A phenylalanine, followed in its loop by a proline and a glycine, marks this site on immunity protein 30 of a polymorphic toxin system from Micromonospora pisi. Arginines and acidic residues lie nearby. No experimental measurements are used here: the structures and the effects on binding are all computational predictions.

Target sequence: MVITSFRHIVTRVGEALEAQFPGVNYEEIEPDLRSLVAVVTGHPRHTADFEEEFISLLQSDNPGKTEILQYSMHLLRWPSVRAATENLLLVSDDPRAARTFERILEAFEPDWEDRDLFADFRS

Starting binder, an 84-residue minibinder: MELLEKLYEEFKKLRKTNPNAEEFYKFVKEVKEEVKTSPESNEKMLMIVEFYEKVAEKLKGKPPSEVKIELKKQFYPLERYYSQ

Co-folded model of the target and the binder:
Amino acid sequence: MVITSFRHIVTRVGEALEAQFPGVNYEEIEPDLRSLVAVVTGHPRHTADFEEEFISLLQSDNPGKTEILQYSMHLLRWPSVRAATENLLLVSDDPRAARTFERILEAFEPDWEDRDLFADFRS
Amino acid sequence: MELLEKLYEEFKKLRKTNPNAEEFYKFVKEVKEEVKTSPESNEKMLMIVEFYEKVAEKLKGKPPSEVKIELKKQFYPLERYYSQ
């Protein structure tokens, strides 16, 4: 089932990133991020379900939520996910949580300053 | 200001100055001393500064352009820890 595949990849990325502390190794997770987006774009009739999954991820404590949303939304740039992130930032009263949402929103821009952290986005 | 927030803001400020390898090494040594002597520090903060000490050692002799790329990459561990 496609949503189960999506969630499995999300969990695997989060586990890999948690295990890397204090470091970060994007080479370890980027193939999974690529696979996640391939699942999403390969099943366009399920877009509404994936939108719900990304919005749920925004509100979760998954260790990989920022990287997953940054990578995916730099490619997909879905307005629904952007709007949800903007709303979460607007209502946030925790500067640490607000920083997470700011980092995700930055990734929607084509000239995102940190895009070259991901090999797929380097020119 | 909390030590973690101070560390995060200082690293962020330094990164924007495009430091060379020696400037980054000096910064890391100063931050390590601050973390070692602060009553607000903990084991995770020590792990992060020791990690950055290893990054600084790796960057010795590297051109500023390589330092900039690596610091952009390695800012992320601190940002992740701050954002938890």
């Amino acid at each position: 089932m496609v949503i189960t595949s999506f969630r499995h990849i999300v969990t695997r990325v989060g586990e890999a990133l948690e295990a890397q502390f204090p470091g970060v190794n994007y080479e370890e997770i980027e193939p999974d991020l690529r696979s996640l987006v391939a699942v999403v774009t390969g099943h366009p009739r399920h877009t509404a379900d994936f939108e719900e999954e990304f919005i749920s991820l925004l509100q979760s404590d998954n260790p990989g939520k920022t990287e997953i949303l940054q990578y995916s939304m730099h490619l997909l740039r879905w307005p629904s996910v952007r709007a949800a992130t903007e709303n979460l930032l607007l209502v946030s009263d925790d500067p640490r949580a607000a920083r997470t949402f700011e980092r995700i929103l930055e990734a929607f821009e084509p000239d995102w300053e940190d895009r070259d952290l991901f090999a797929d986005f380097r020119s | 200001m909390e030590l973690l927030e101070k560390l995060y803001e200082e690293f962020k400020k330094l990164r924007k100055t495009n430091p060379n390898a020696e400037e980054f090494y000096k910064f890391v040594k100063e931050v390590k001393e601050e973390v070692k002597t602060s009553p607000e520090s903990n084991e995770k903060m020590l792990m992060i500064v020791e990690f950055y000490e290893k990054v600084a050692e790796k960057l010795k002799g590297k051109p500023p352009s390589e330092v900039k790329i690596e610091l952009k990459k390695q800012f992320y561990p601190l940002e992740r820890y701050y954002s938890q």

The binder's third helix rests on the target's Phe21, Pro22 and Gly23. Its fourth helix reaches the target's Arg96, Arg99 and Arg103, along with Asp114, Asp116 and Leu117. Each mutant carries replacements in the binder and is compared with the working design, the best one so far.

## Mutant 1: positions 51 and 69

Phe51, in the third helix, rests on the target's Pro22 and Gly23, while Ile69, in the fourth, has no steady contact. What do Phe51Tyr and Ile69Phe do together?

Result: Predicted binding is much stronger, and this becomes the working design. Tyr51 keeps the same partners, and Phe69 reaches the target's Asp116 and Leu117. The larger side chain probably covers surface that isoleucine leaves open, though this mutant cannot separate the two replacements.

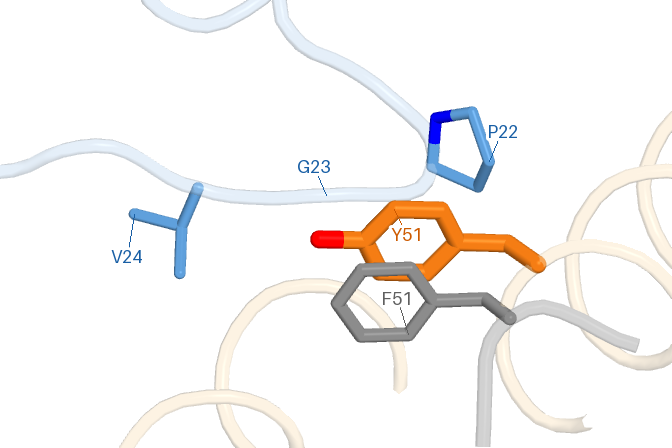
Phe51Tyr beside the target's Pro22, Gly23 and Val24, with the old side chain gray, the new one orange and target residues blue. Only one of the repeated predictions is pictured each time, with dashes for its possible hydrogen bonds; the discussion ignores those that don't recur across predictions.

## Mutant 2: position 75

Phe75, in the fourth helix, makes no lasting contact with the target. Does adding a hydroxyl with Phe75Tyr matter?

Result: The mutant is predicted to bind more weakly. Tyr75 also stays clear of the target, so contacts do not explain the loss.

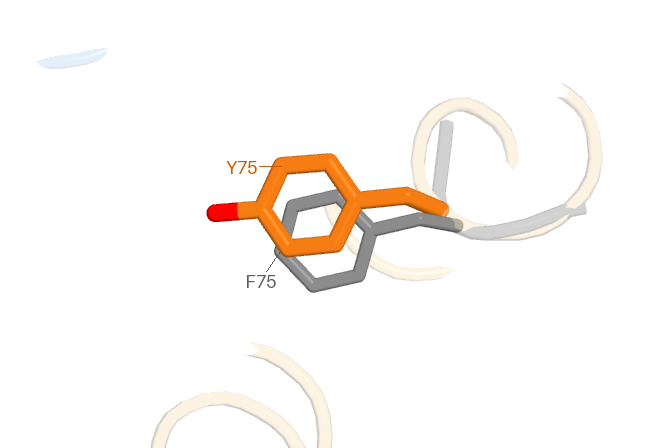
Phe75Tyr, with no target residue close enough to draw.

## Mutant 3: positions 2, 51 and 80

Glu2, near the binder's start, forms a salt bridge with the target's Arg96. Tyr51 covers Pro22 and Gly23, and Arg80 in the fourth helix touches Pro63 and pairs with Glu67. How do Glu2Leu, Tyr51Trp and Arg80Lys fare?

Result: Predicted binding is weaker. Leu2 loses the salt bridge, Trp51 keeps the loop contacts, and Lys80 pairs with Glu67 and hydrogen-bonds to the Pro63 backbone. No single replacement can be blamed.

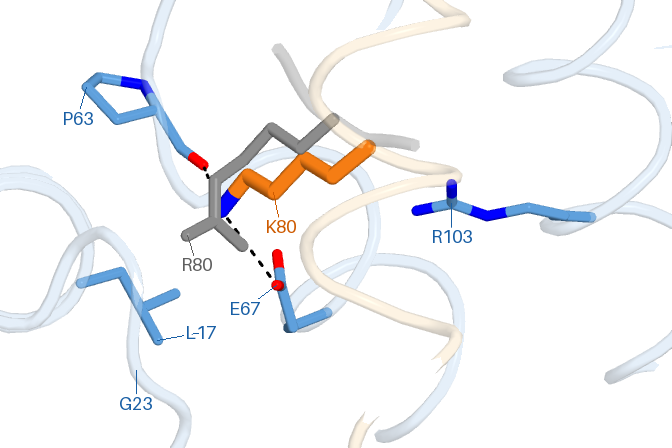
Arg80Lys with the target's Gly23, Pro63, Glu67 and Arg103.

## Mutant 4: positions 2, 51 and 76

Tyr76, in the fourth helix, lies against the target's Arg103 and Leu117. What happens when Tyr76His joins Glu2Ala and Tyr51Asn, which alter the partners of Arg96 and the Pro22 loop?

Result: Predicted binding is about the same, so the working design stays. Ala2 loses contact, Asn51 hydrogen-bonds to the Pro22 backbone, and His76 hydrogen-bonds to the target's Tyr26 and Arg103. The new polar contacts may offset the lost packing.

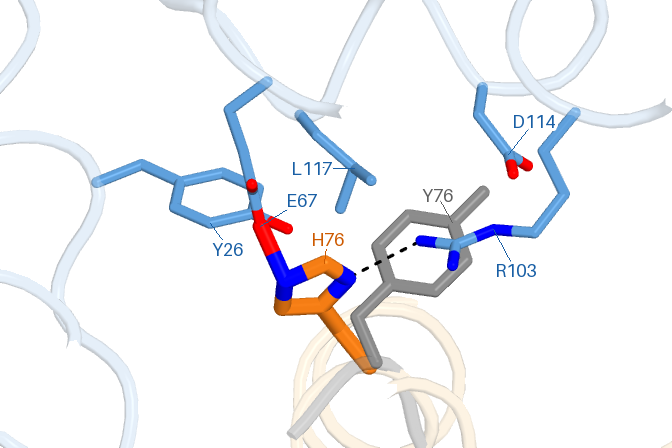
Tyr76His with the target's Tyr26, Arg103 and Leu117.

## Mutant 5: positions 72 and 80

Lys72, in the fourth helix, forms salt bridges with the target's Asp114 and Asp116, hydrogen-bonds to the Glu113 backbone and touches Leu117. Arg80 pairs with Glu67. What follows from Lys72Glu with Arg80Lys?

Result: This mutant is predicted to bind much more weakly. Lys80 keeps its salt bridge, but Glu72 has no steady partner. A negative charge facing two aspartates is the likelier cause, although Lys80 may contribute.

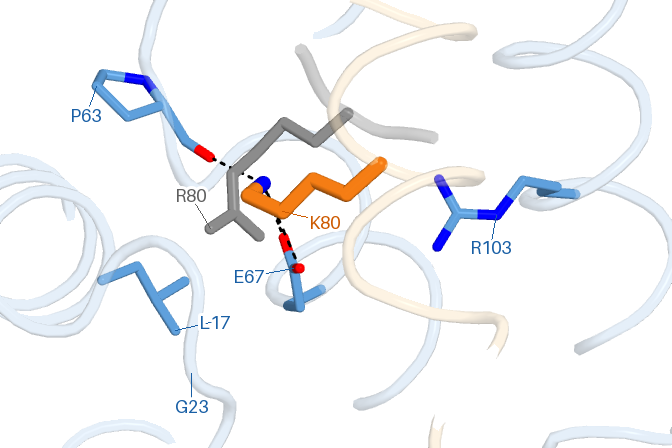
Arg80Lys near the target's Pro63 and Glu67.

## Mutant 6: positions 72 and 82

Tyr82, near the end of the fourth helix, lies on the target's Arg96 and hydrogen-bonds to it through the backbone. What if Tyr82Glu accompanies Lys72Arg, at the position facing the aspartates?

Result: Predicted binding is much weaker. Arg72 keeps both salt bridges but loses the Glu113 hydrogen bond and the Leu117 contact. Glu82 still touches Arg96 and gains a salt bridge with Arg99. Matching charges appears insufficient, perhaps because shape matters at one or both positions.

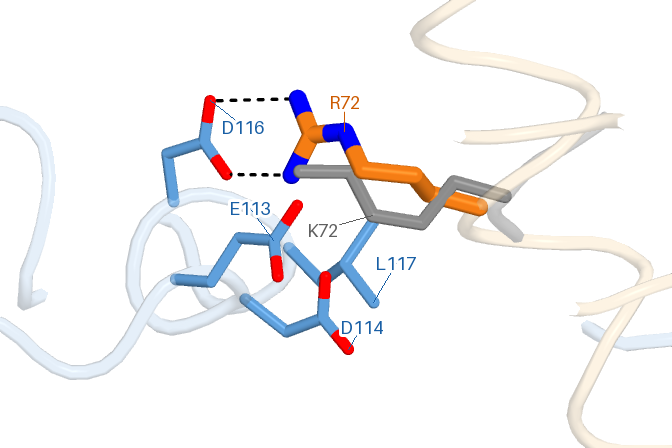
Lys72Arg with the target's Glu113, Asp114, Asp116 and Leu117.

## Mutant 7: position 2

Glu2 pairs with the target's Arg96. What does Glu2Ser do alone?

Result: Predicted binding is essentially unchanged, and the working design stands. Ser2 has no steady contact, so the salt bridge seems dispensable, as pairs on a flexible chain end often are.

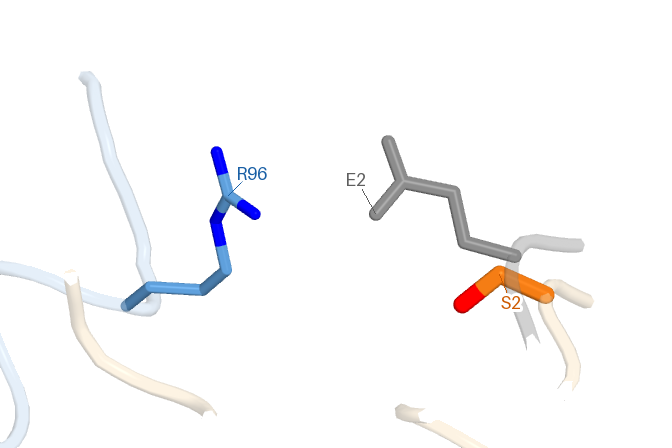
Glu2Ser and the target's Arg96.

## Mutant 8: position 69

Phe69 sits against the target's Asp116 and Leu117. What happens when Phe69Ile restores the starting residue while Tyr51 stays?

Result: The mutant is predicted to bind much more weakly. Ile69 loses both contacts. This isolates position 69 and suggests that the phenylalanine supplies much of the first mutant's gain, probably through its reach and broad nonpolar face.

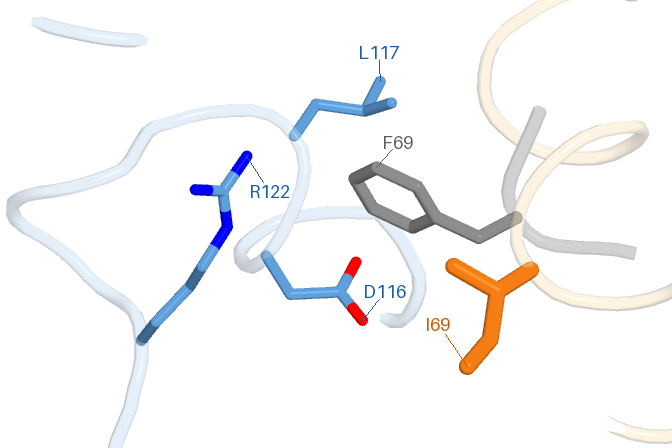
Phe69Ile with the target's Asp116, Leu117 and Arg122.

## Mutant 9: positions 72, 76 and 82

Lys72 pairs with the target's aspartates, Tyr76 touches Arg103 and Leu117, and Tyr82 lies on Arg96. How do Lys72Phe, Tyr76Phe and Tyr82Trp affect the complex?

Result: Predicted binding is much weaker, and the binder shifts on the target. Phe72 touches Asp114 and Leu117 but cannot form salt bridges. Phe76 adds contact with Tyr26, while Trp82 keeps only the backbone hydrogen bond. The lost charge pairing is a plausible cause among several.

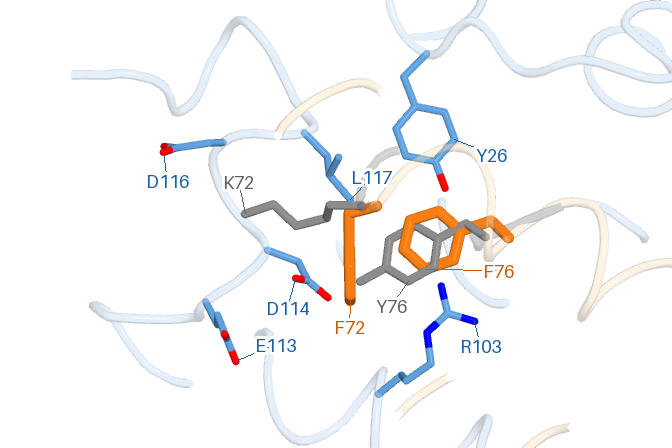
Tyr76Phe and Lys72Phe with the target's Tyr26, Arg103, Asp114, Asp116 and Leu117.

## Mutant 10: position 77

Pro77, inside the fourth helix, touches the target's Pro22, Gly23 and Val24. What is the effect of Pro77Ala?

Result: The mutant is predicted to bind more tightly and becomes the working design. Ala77 touches only Val24, and Lys72 and Lys73 lose some contacts, so added packing is not the explanation. Alanine may steady the helix by restoring the backbone hydrogen bond that proline cannot donate, while staying small.

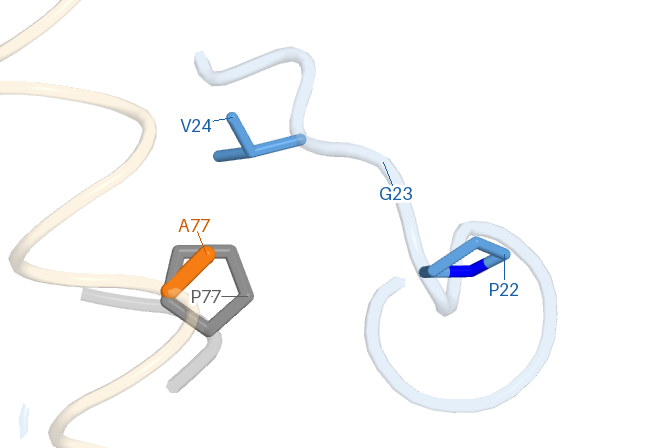
Pro77Ala with the target's Pro22, Gly23 and Val24.

## Mutant 11: positions 48, 76 and 83

Ile48, in the third helix, rests on the target's Phe21. Tyr76 now touches Arg103, Asp114 and Leu117 and hydrogen-bonds to Asp114, while Ser83 hydrogen-bonds to the Arg96 backbone. What comes of Ile48Lys, Tyr76Leu and Ser83Leu?

Result: Predicted binding is stronger, and all three are carried forward. Lys48 lies along Phe21 and Pro22 and hydrogen-bonds to the Pro22 backbone. Leu76 keeps its three neighbors, with a backbone hydrogen bond to Arg103, and Leu83 nestles against Arg96 and Arg99. The carbon stems of lysine and arginine offer packing surface, which may help, but the credit cannot be divided.

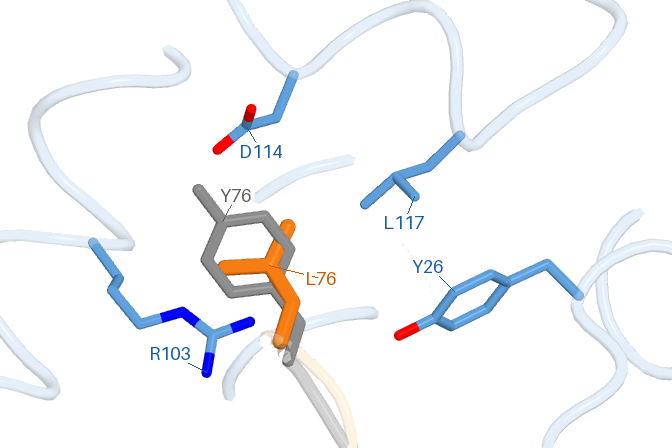
Tyr76Leu with the target's Tyr26, Arg103, Asp114 and Leu117.

## Mutant 12: positions 47, 69 and 79

Met47 covers the target's Phe21 and Pro22, Phe69 meets Asp116 and Leu117, and Glu79 forms salt bridges with Arg99 and Arg103. What do Met47Lys, Phe69Lys and Glu79Lys do?

Result: Predicted binding is much weaker, and no reliable bound arrangement emerges, so new contacts cannot be read. Two nonpolar side chains become charged and a positive charge replaces the arginines' partner, any of which could be responsible.

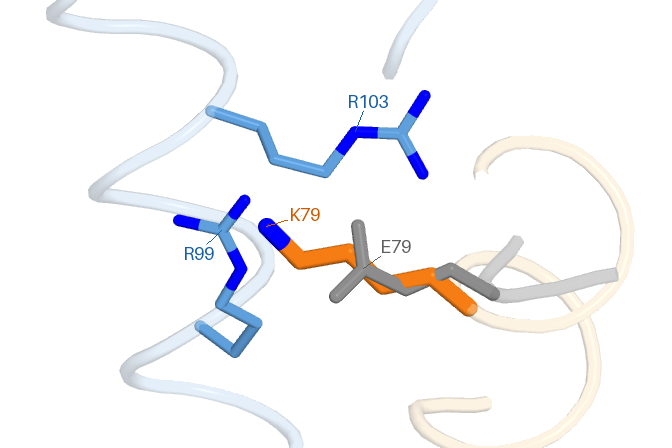
Glu79Lys with the target's Arg99 and Arg103, the mutant overlaid on the earlier design's pose.

## Mutant 13: position 77

Ala77 touches only the target's Val24. How does the longer side chain of Ala77Lys fare?

Result: This mutant is predicted to bind much more weakly. Lys77 keeps that contact and hydrogen-bonds to the Val24 backbone, but the binder's Leu76, Glu79 and Arg80 each lose an interaction. Lysine suits helices, so its bulk or charge probably disturbs the fit against the target.

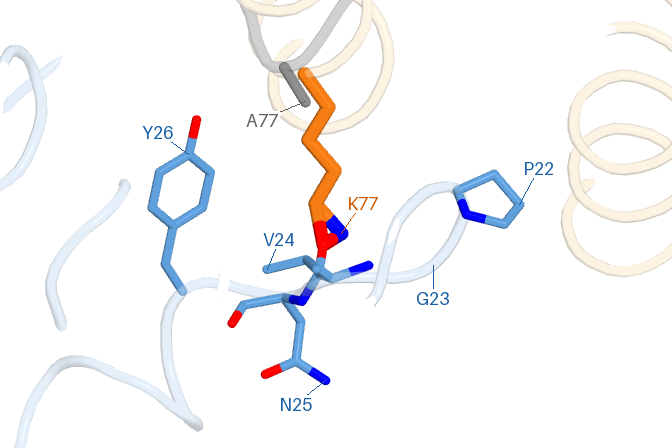
Ala77Lys beside the target's loop from Pro22 to Tyr26.

## Mutant 14: positions 51, 69 and 72

Tyr51 covers the target's Pro22 and Gly23, Phe69 meets Asp116 and Leu117, and Lys72 binds the acidic patch in the model. What about Tyr51Val, Phe69Tyr and Lys72Met?

Result: Predicted binding is much weaker. Val51 reaches only Pro22, and Tyr69 trades Asp116 for a hydrogen bond to the target's Arg122 while keeping Leu117. Met72 touches both aspartates without balancing their charge, a likely but unisolated cost.

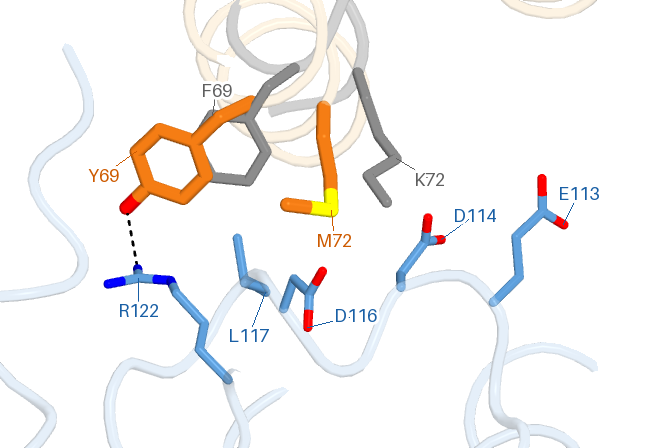
Lys72Met and Phe69Tyr with the target's Asp114, Asp116, Leu117 and Arg122.

## Mutant 15: positions 51 and 69

With Tyr51 on the target's Pro22 loop and Phe69 on Asp116 and Leu117, what do Tyr51His and Phe69Ile do?

Result: The mutant is predicted to bind much more weakly. His51 keeps both loop contacts, whereas Ile69 only grazes Asp116. The loss agrees with the earlier effect of Phe69Ile alone.

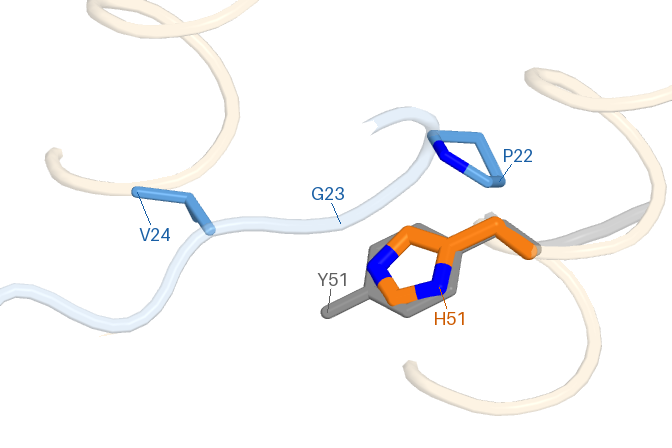
Tyr51His with the target's Pro22, Gly23 and Val24.

## Mutant 16: positions 51 and 69

Tyr51 and Phe69 hold those same contacts in the working design. What happens when Tyr51Asp and Phe69Arg make both positions charged?

Result: Predicted binding is weaker. Asp51 touches only Pro22. Arg69 reaches Asp116 but leaves Leu117 and sits near the target's positively charged Arg122. Lost packing and repulsion may both contribute.

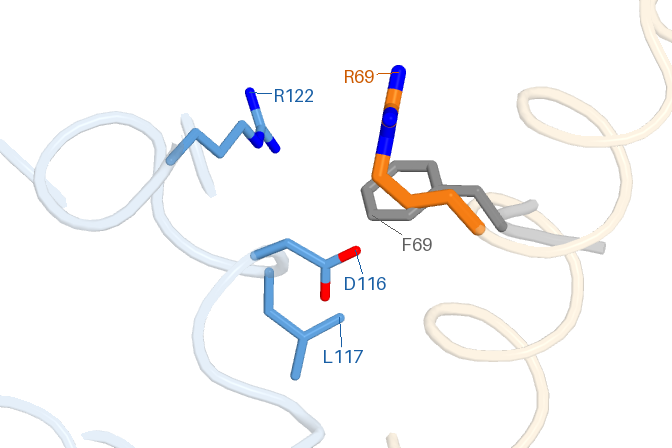
Phe69Arg with the target's Asp116, Leu117 and Arg122.

## What this target wants

The best design is mutant 11, which carries Ile48Lys, Phe51Tyr, Ile69Phe, Tyr76Leu, Pro77Ala and Ser83Leu. It is predicted to bind much more tightly than the starting binder, with a confidently modelled interface.

Final binder: MELLEKLYEEFKKLRKTNPNAEEFYKFVKEVKEEVKTSPESNEKMLMKVEYYEKVAEKLKGKPPSEVKFELKKQFLALERYYLQ

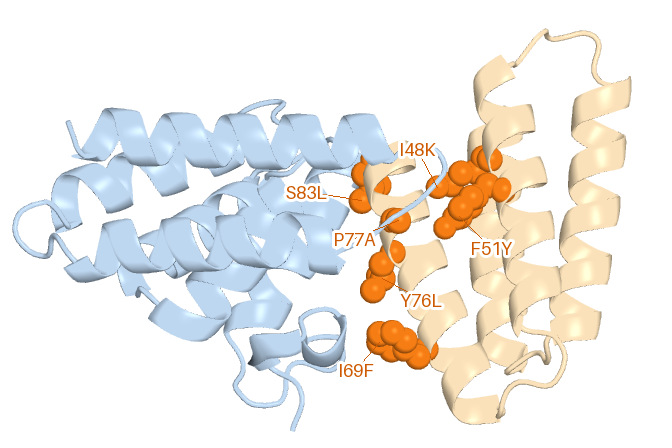
The final complex, with the target pale blue, the binder pale orange and side chains that differ from the start as orange spheres.

The predictions most clearly favor phenylalanine at binder position 69, against the target's Asp116 and Leu117, and a small, helix-friendly alanine at 77, against Val24. They also favor lysine at 72, facing Asp114 and Asp116: every mutant that replaces it fares much worse, although each carries other replacements.

The favored design covers the target's Phe21 loop with Met47, Lys48 and Tyr51. It pairs Glu79 with the target's Arg99 and Arg103, and Arg80 with Glu67, while Leu76, Tyr82 and Leu83 pack along the target's arginines. These choices are supported only in combination, and the charge at position 2 appears optional.

The predictions argue against isoleucine at 69, proline or lysine at 77, and tyrosine at 75. Less directly, they discourage charged residues at 69, the loss of lysine at 72, and a positive charge at 79 facing the target's arginines.